Notebook: a minibinder against ADP-ribosylation factor

The target was a eukaryotic ADP-ribosylation factor, possibly a single domain of it.

Target sequence: MFKAIYDFFFNYFKLFTGRDSRLLMLGLDGAGKTTLLYRLKIGEEISTVPTIGFNVESIKYKNVMMTVWDIGGQTKIRDLWKHYFYNTNGLVFLIDSNDRERLGEVKETMDYLRTHEELKKVPFLIMANKQDIKGCLSLEEIIEALELQNCKERKWYVQKLCAINGEGAYEGLEWLSKNM

Starting binder, 68 residues: QPPKPLNITPAEARRMWDAFARLMASGMPFTEAQKRAFLQEVREIAEAHGQPETADHVERDFYAALRQ

The two are predicted to dock like this:
Amino acid sequence: MFKAIYDFFFNYFKLFTGRDSRLLMLGLDGAGKTTLLYRLKIGEEISTVPTIGFNVESIKYKNVMMTVWDIGGQTKIRDLWKHYFYNTNGLVFLIDSNDRERLGEVKETMDYLRTHEELKKVPFLIMANKQDIKGCLSLEEIIEALELQNCKERKWYVQKLCAINGEGAYEGLEWLSKNM
Amino acid sequence: QPPKPLNITPAEARRMWDAFARLMASGMPFTEAQKRAFLQEVREIAEAHGQPETADHVERDFYAALRQ
């Protein structure tokens, strides 16, 4: 039932947009999702229509049109997340590198995503945001905390990011575009 | 006959996806008002691109998908 409805929608969404690729953007509240999304839209038409717990934006990168789903990181809406997993080509997960206190919650969220059948073999781009802050989590600390060294089921990459100025954003998307 | 691509704008793509996400977030079974709200958003976009017949196709296929 859900499969038939999702197949229906994505067939028409592809027809309406003409786009081949679809990305999800996830992360806990405060990780910088909105800031990154805004920076990725520089030079494009900006849409800021409010939504119930998520945003959908379109980004053009290297002749690939990507639709970015910015859905909220709040755990109480996690059951809604599964409705966006169908036909996902890549996942972007933002982490606040300066928030050591919530790293356990990040791990739990990542484990949920890694085990979801609809995201099987979907490449994960982890964007370590706020890397410009002294004393932040290193990429190695993030990889170890998330146990990504044991992640053999999919391609993954951890990209340093400063969402405020956009550094690292396109480098990460470059890796993702090559691995989708 | 295959439907024609519309090449909708990013704003229209957002509207279309938001409408679907709101529908799915409401949970099945959908009310008639919920179904109509979704289909109306899609129809407005198709009509803005001169293709109201595509909206008719979407509506028929939507109800067919609900029966599965």

Nothing here was measured at the bench: the structures are a prediction model's output, and each effect was called from how favorably that model judged the interface.

1. The first mutant carried P10Y and D18N, both in the binder's first helix. The model had not settled on a placement for the starting design, so neither old residue had contacts to report. With P10Y and D18N in place, the binder plausibly bound the target the same. Y10 and N18 had no dependable contacts either, so the swap of a rigid proline for an aromatic, and of an acid for its neutral amide, could not be interpreted. The start remained the best design so far.

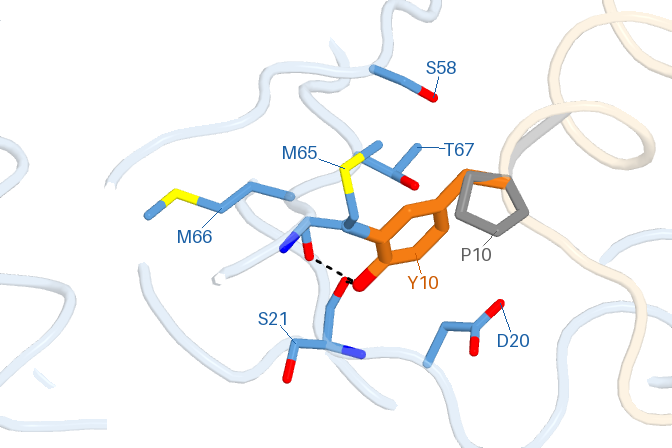
Close-up of P10Y, with the old side chain gray, the new one orange and target residues D20, S21, S58, M65, M66 and T67 blue; the old binder is laid onto the new pose. Throughout, dashed lines are the polar contacts of just the one model drawn; the description keeps to bonds found in a majority of the models.

2. The next mutant combined A21P, in helix 1, with F62E, in helix 3. Again the old residues had no trustworthy contacts. The A21P and F62E variant should bind the target less tightly than the best design so far, by a plain margin. No reliable placement appeared. Proline tends to disturb a helix, and glutamate puts a charge where an aromatic had been; either could have hurt, and the pair does not say which. Both edits were dropped.

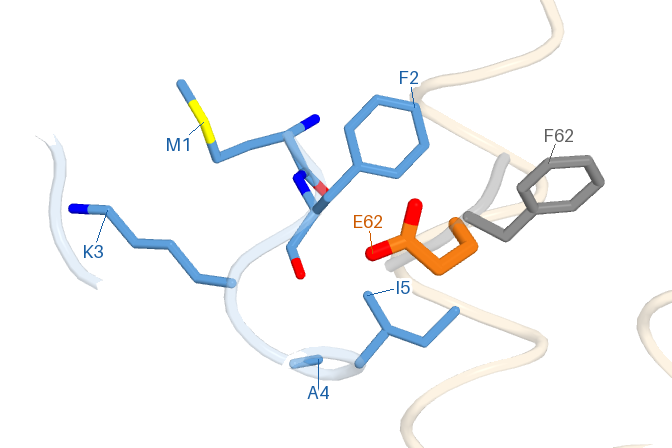
Close-up of F62E, with target residues M1, F2, K3, A4 and I5; the old binder is laid onto the new pose.

3. M24V was tried alone, shortening a flexible hydrophobic side chain in helix 1. M24 had no established partner on the target at this stage. M24V in the binder, compared with the best design so far, was predicted to produce equivalent binding. V24 gained no dependable contact, and with both side chains hydrophobic there was little to interpret. The methionine stayed.

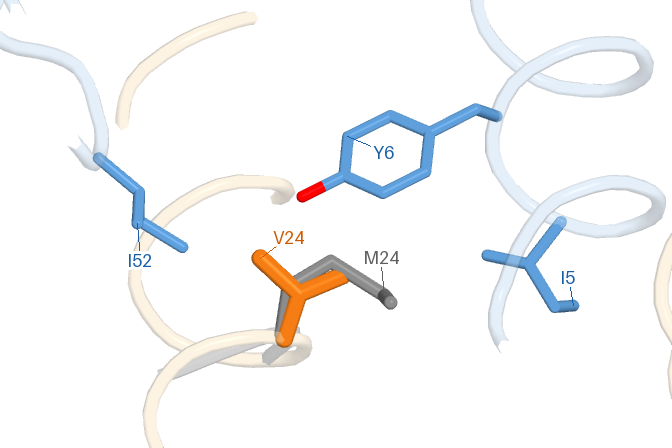
Close-up of M24V, with target residues I5, Y6 and I52; the old binder is laid onto the new pose.

4. F30I replaced an aromatic with a branched aliphatic in the loop after helix 1. F30, too, had no known contact. The way I saw it, F30I was a predicted non-event for binding. I30 was not placed with confidence, so this says little about what the position needs. F30 was kept.

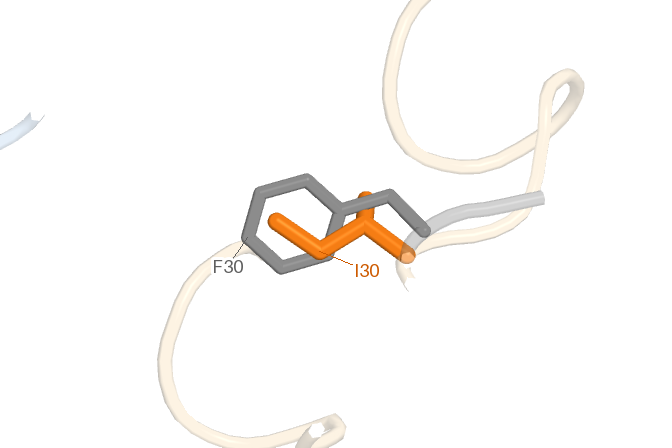
Close-up of F30I, with no target residue near enough to be drawn.

5. This mutant paired P10S with R14S, one turn apart in helix 1. Neither P10 nor R14 had a settled contact beforehand. With P10S and R14S in place, the binder plausibly bound the target better, and the model now placed it with confidence. S10 hydrogen-bonded to the target's E45, packed against it, and hydrogen-bonded to the backbone of K60; S14 hydrogen-bonded to the backbone of S58. Small hydroxyl side chains probably suit this polar strip, though the two edits were not separated. Both were carried forward.

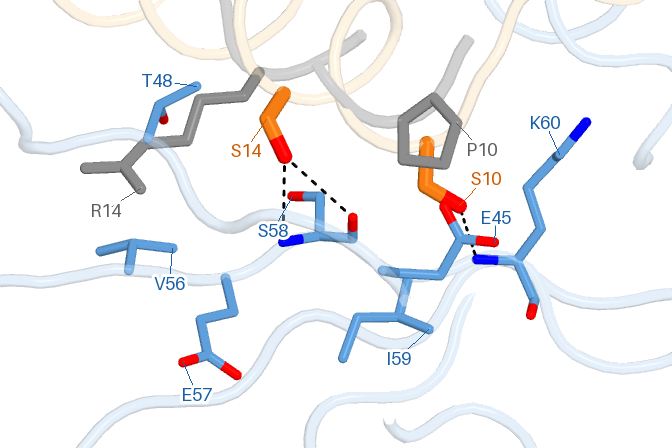
Close-up of P10S and R14S, with target residues E45, T48, V56, E57, S58, I59 and K60.

6. A13V, in helix 1, came with F62M, in helix 3. In the best design so far, A13 packed against the target's F13, and F62 against its F8. The A13V and F62M variant should bind the target far less tightly than the best design so far. The confident placement was gone, leaving no contacts to compare. Valine may have been too bulky beside F13, or methionine a poor stand-in for the aromatic ring, but the pair cannot tell them apart. A13 and F62 were restored.

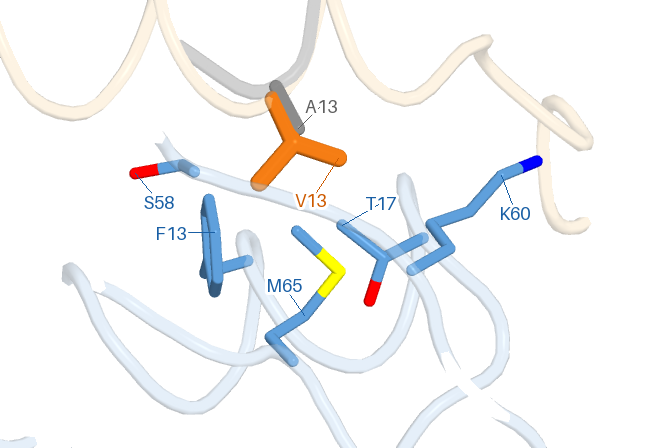
Close-up of A13V, with target residues F13, T17, S58, K60 and M65; the mutant is laid onto the earlier pose.

7. M24V was tried again, now on the background with S10 and S14. Here M24 packed against F2, I5, Y6 and H83 of the target. M24V in the binder, compared with the best design so far, was predicted to produce much looser binding. V24 had no reliable contacts, as the placement itself was lost. The shorter side chain perhaps could not cover the same hydrophobic surface on this background. M24 stayed.

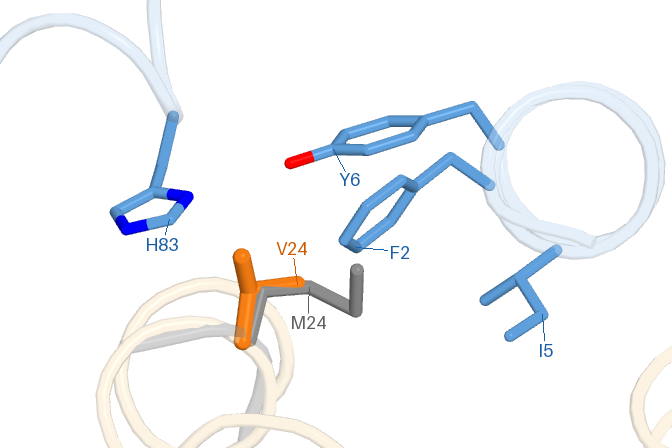
Close-up of M24V, with target residues F2, I5, Y6 and H83; the mutant is laid onto the earlier pose.

8. A21I enlarged a small hydrophobic residue in helix 1. A21 had packed only against the target's Y84. The way I saw it, A21I was a predicted gain for binding. I21 reached both H83 and Y84. Elsewhere, the binder's W17 also packed against H83, its R22 hydrogen-bonded to the backbone of P50, and its A65 packed against A4. The larger greasy side chain likely covered more of the target's aromatic surface. I21 was carried forward.

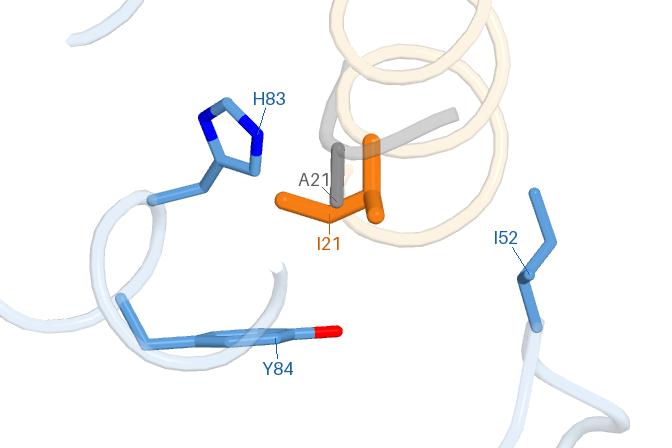
Close-up of A21I, with target residues I52, H83 and Y84.

9. S14R, in helix 1, was joined by V42F, in helix 2. S14 packed against V49 and hydrogen-bonded to the backbone of S58; V42 packed against F16. With S14R and V42F in place, the binder plausibly bound the target much worse. R14 made only slight contact with S47 and S58. F42 packed against F9 as well as F16, and the binder's F30 picked up I5, but N7 lost its hydrogen bond to K60, M16 its packing on Y12, and D18 its packing on V49. A long charged side chain may be a poor fit where serine sat, though V42F could share the blame. Neither edit was kept.

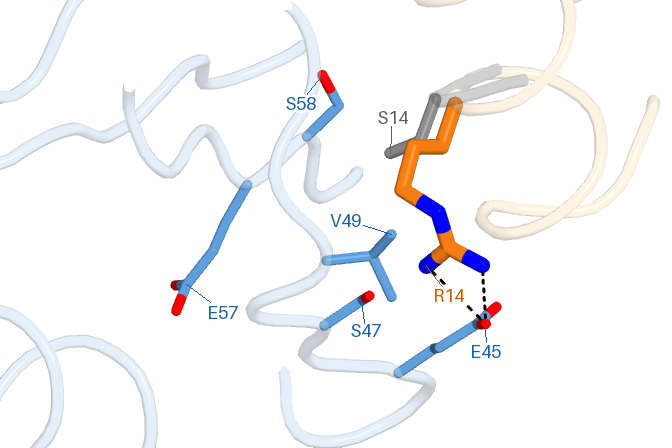
Close-up of S14R, with target residues E45, S47, V49, E57 and S58.

10. W17M swapped a large aromatic for a slimmer, flexible side chain in helix 1. W17 packed against F9, F10, F13, R22, H83 and Y84 of the target. The W17M variant should bind the target more tightly than the best design so far. M17 kept F9, F10, F13 and Y84 but gave up R22 and H83, and the binder's D18 no longer packed against V49. Fewer contacts do not explain a gain; perhaps methionine simply adapted more easily to the crowd of aromatics. M17 was carried forward.

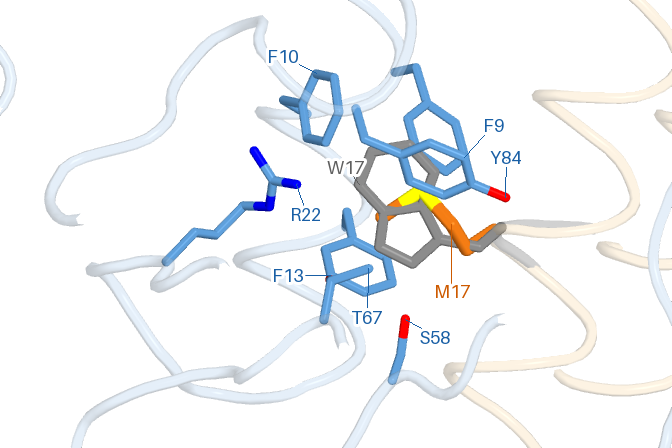
Close-up of W17M, with target residues F9, F10, F13, R22, S58, T67 and Y84.

11. R22G removed a whole side chain from helix 1. The binder's R22 had packed against the target's I52. R22G in the binder, compared with the best design so far, was predicted to produce far looser binding. G22 only grazed I52. Glycine has no side chain to pack and also tends to loosen a helix, so either loss may have counted. R22 was retained.

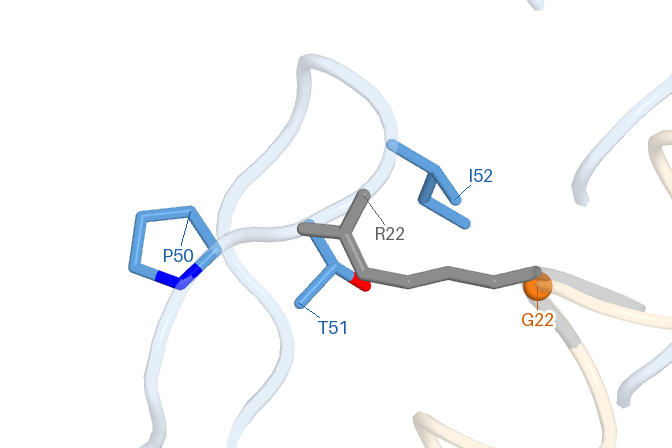
Close-up of R22G, with target residues P50, T51 and I52.

12. A11L, in helix 1, came with A46S, in helix 2. A11 had touched S47 only lightly, while A46 packed against F16. The way I saw it, A11L with A46S was a large predicted loss for binding. L11 made a backbone hydrogen bond to E45, and S10 now packed against K60. Against that, S46 barely met F16, I8 lost its backbone hydrogen bond to K60, and the binder's R22 lost I52. A polar serine probably suits F16 less well than alanine, but the share of each edit is unknown. Both were dropped.

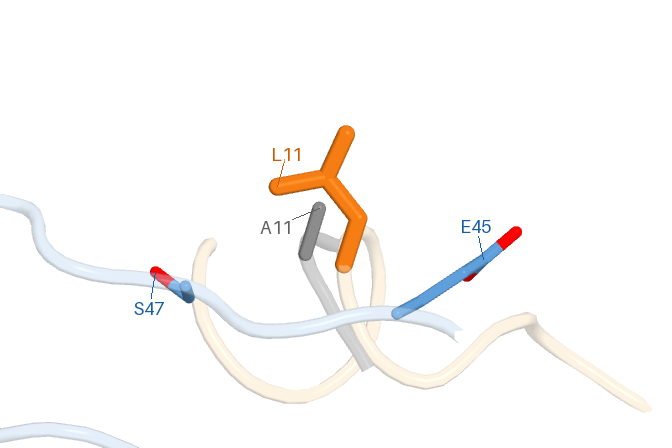
Close-up of A11L, with target residues E45 and S47.

13. A13L and F62Y were introduced together, in helices 1 and 3. A13 packed against the target's F13, and F62 against F8. With A13L and F62Y in place, the binder plausibly bound the target much worse. The model lost its settled placement, so L13 and Y62 had no contacts to read. Extra bulk at 13 or an added hydroxyl among hydrophobic neighbors at 62 could be responsible. The old pair was restored.

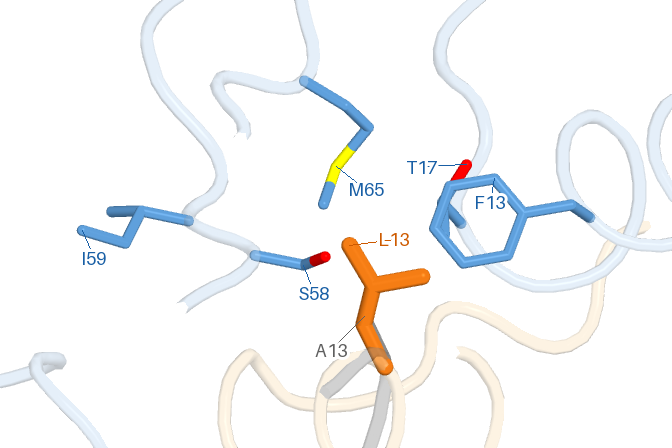
Close-up of A13L, with target residues F13, T17, S58, I59 and M65; the mutant is laid onto the earlier pose.

14. N7F and M28L both changed loop residues, one before helix 1 and one after it. N7 shared a backbone-to-backbone hydrogen bond with F16 and also hydrogen-bonded to K60; M28 packed against M1, F2 and I5. The N7F and M28L variant should bind the target less tightly than the best design so far, a plain loss. F7 kept the backbone bond but not the one to K60, L28 kept only F2, and F30 gained I5. Phenylalanine's side chain cannot hydrogen-bond to lysine as asparagine's can, which may account for part of it. Neither edit was kept.

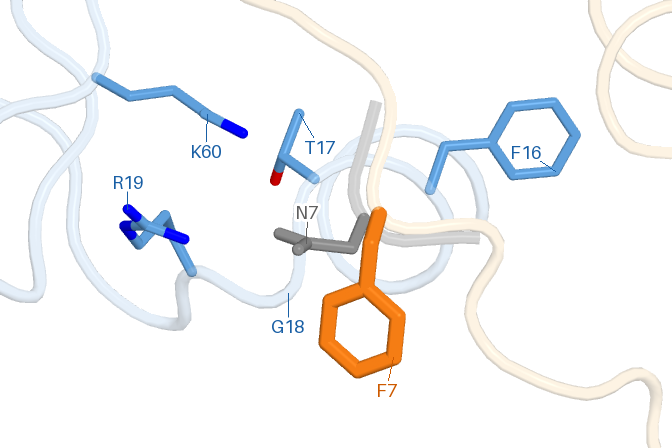
Close-up of N7F, with target residues F16, T17, G18, R19 and K60.

15. L6M, in the loop before helix 1, was combined with M24V. L6 packed against F16, and M24 against F2, I5, Y6 and H83. L6M with M24V in the binder, compared with the best design so far, was predicted to produce tighter binding. M6 kept F16 and added a backbone-to-backbone hydrogen bond with L15; V24 kept only Y6 and H83, while F62 gained I5. The new contacts around M6 and F62 may have outweighed those lost at 24, but the pair was not split. Both edits were carried forward.

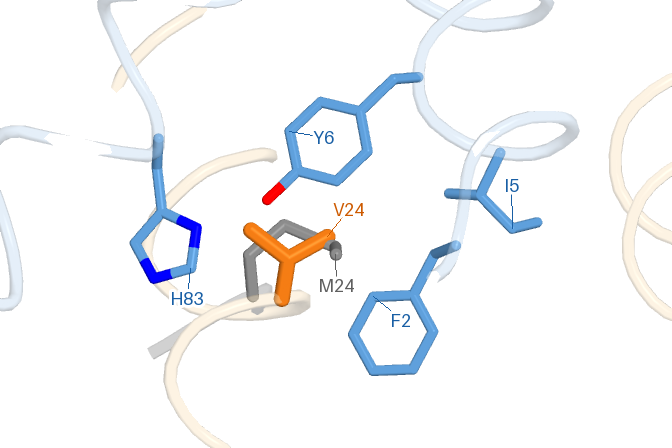
Close-up of M24V, with target residues F2, I5, Y6 and H83.

16. A13L and F62Y were tested again, on the background with M6 and V24. A13 still packed against F13, and F62 now packed against both I5 and F8. The way I saw it, A13L with F62Y was a large predicted loss for binding. The confident placement vanished once more. The same inference holds, too much bulk at 13 or an unwelcome hydroxyl at 62, and it is still unresolved. A13 and F62 stayed.

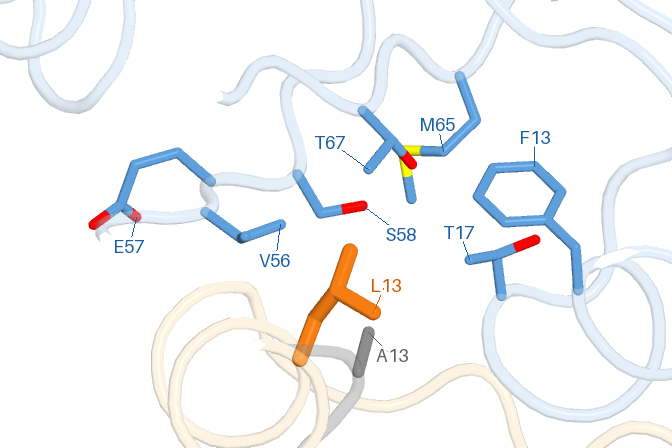
Close-up of A13L, with target residues F13, T17, V56, E57, S58, M65 and T67.

17. R15E reversed a charge in helix 1. R15 had no steady contact with the target. With R15E in place, the binder plausibly bound the target much worse. E15 had no dependable contacts, as the placement was lost. The contacts do not explain so large an effect; the charge reversal is the obvious suspect, but only a suspect. R15 was kept.

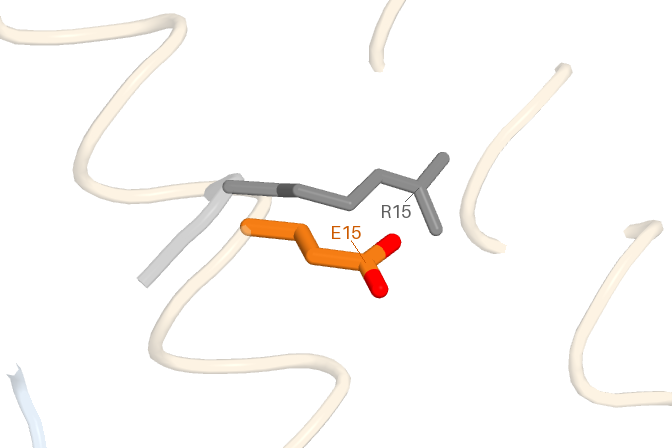
Close-up of R15E, with no target residue near enough to be drawn.

The best design overall was therefore the mutant from trial 15, carrying L6M, P10S, R14S, W17M, A21I and M24V. It was predicted to bind far better than the start, with a confidently modelled interface.

Final binder: QPPKPMNITSAEASRMMDAFIRLVASGMPFTEAQKRAFLQEVREIAEAHGQPETADHVERDFYAALRQ

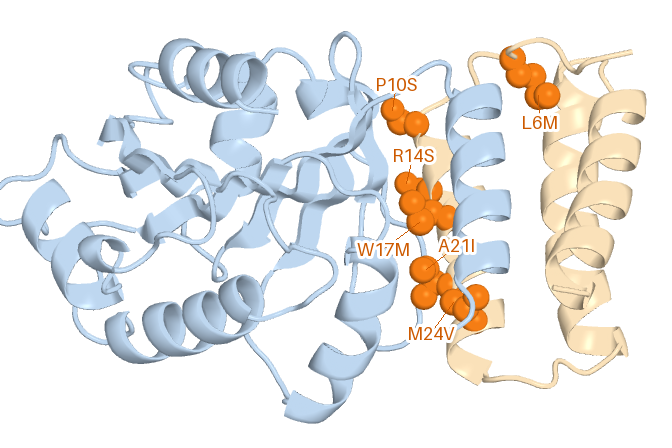
The whole final complex, target pale blue and binder pale orange, with the side chains that differ from the start as orange spheres.

What this target wants, as far as the predictions go, is a greasy face with a polar rim. The target's F8, F9, Y12, F13 and F16 were met by the binder's M16, M17, F20, F38, V42, V58 and F62. Position 17 favored flexible methionine over tryptophan, and position 21 favored isoleucine over alanine, beside H83 and Y84; each was tested alone. Position 24 needs a hydrophobic residue, but whether valine serves depended on the background: alone it was neutral, then harmful, and it was accepted alongside L6M.

The polar rim favored small serines at 10 and 14, near E45, S58 and K60, and asparagine at 7, which reached K60 and R19 in the final model. The serines arrived together, so their separate worth is unknown. R22 is best kept against I52, and R15 is best kept too, though its role is unclear.

The predictions advise against enlarging A13 or replacing F62, always with the caution that these were changed together whenever a settled pose was at stake. They also give reason to avoid arginine at 14, serine at 46 and phenylalanine at 7, though each of those was tested only with a partner edit.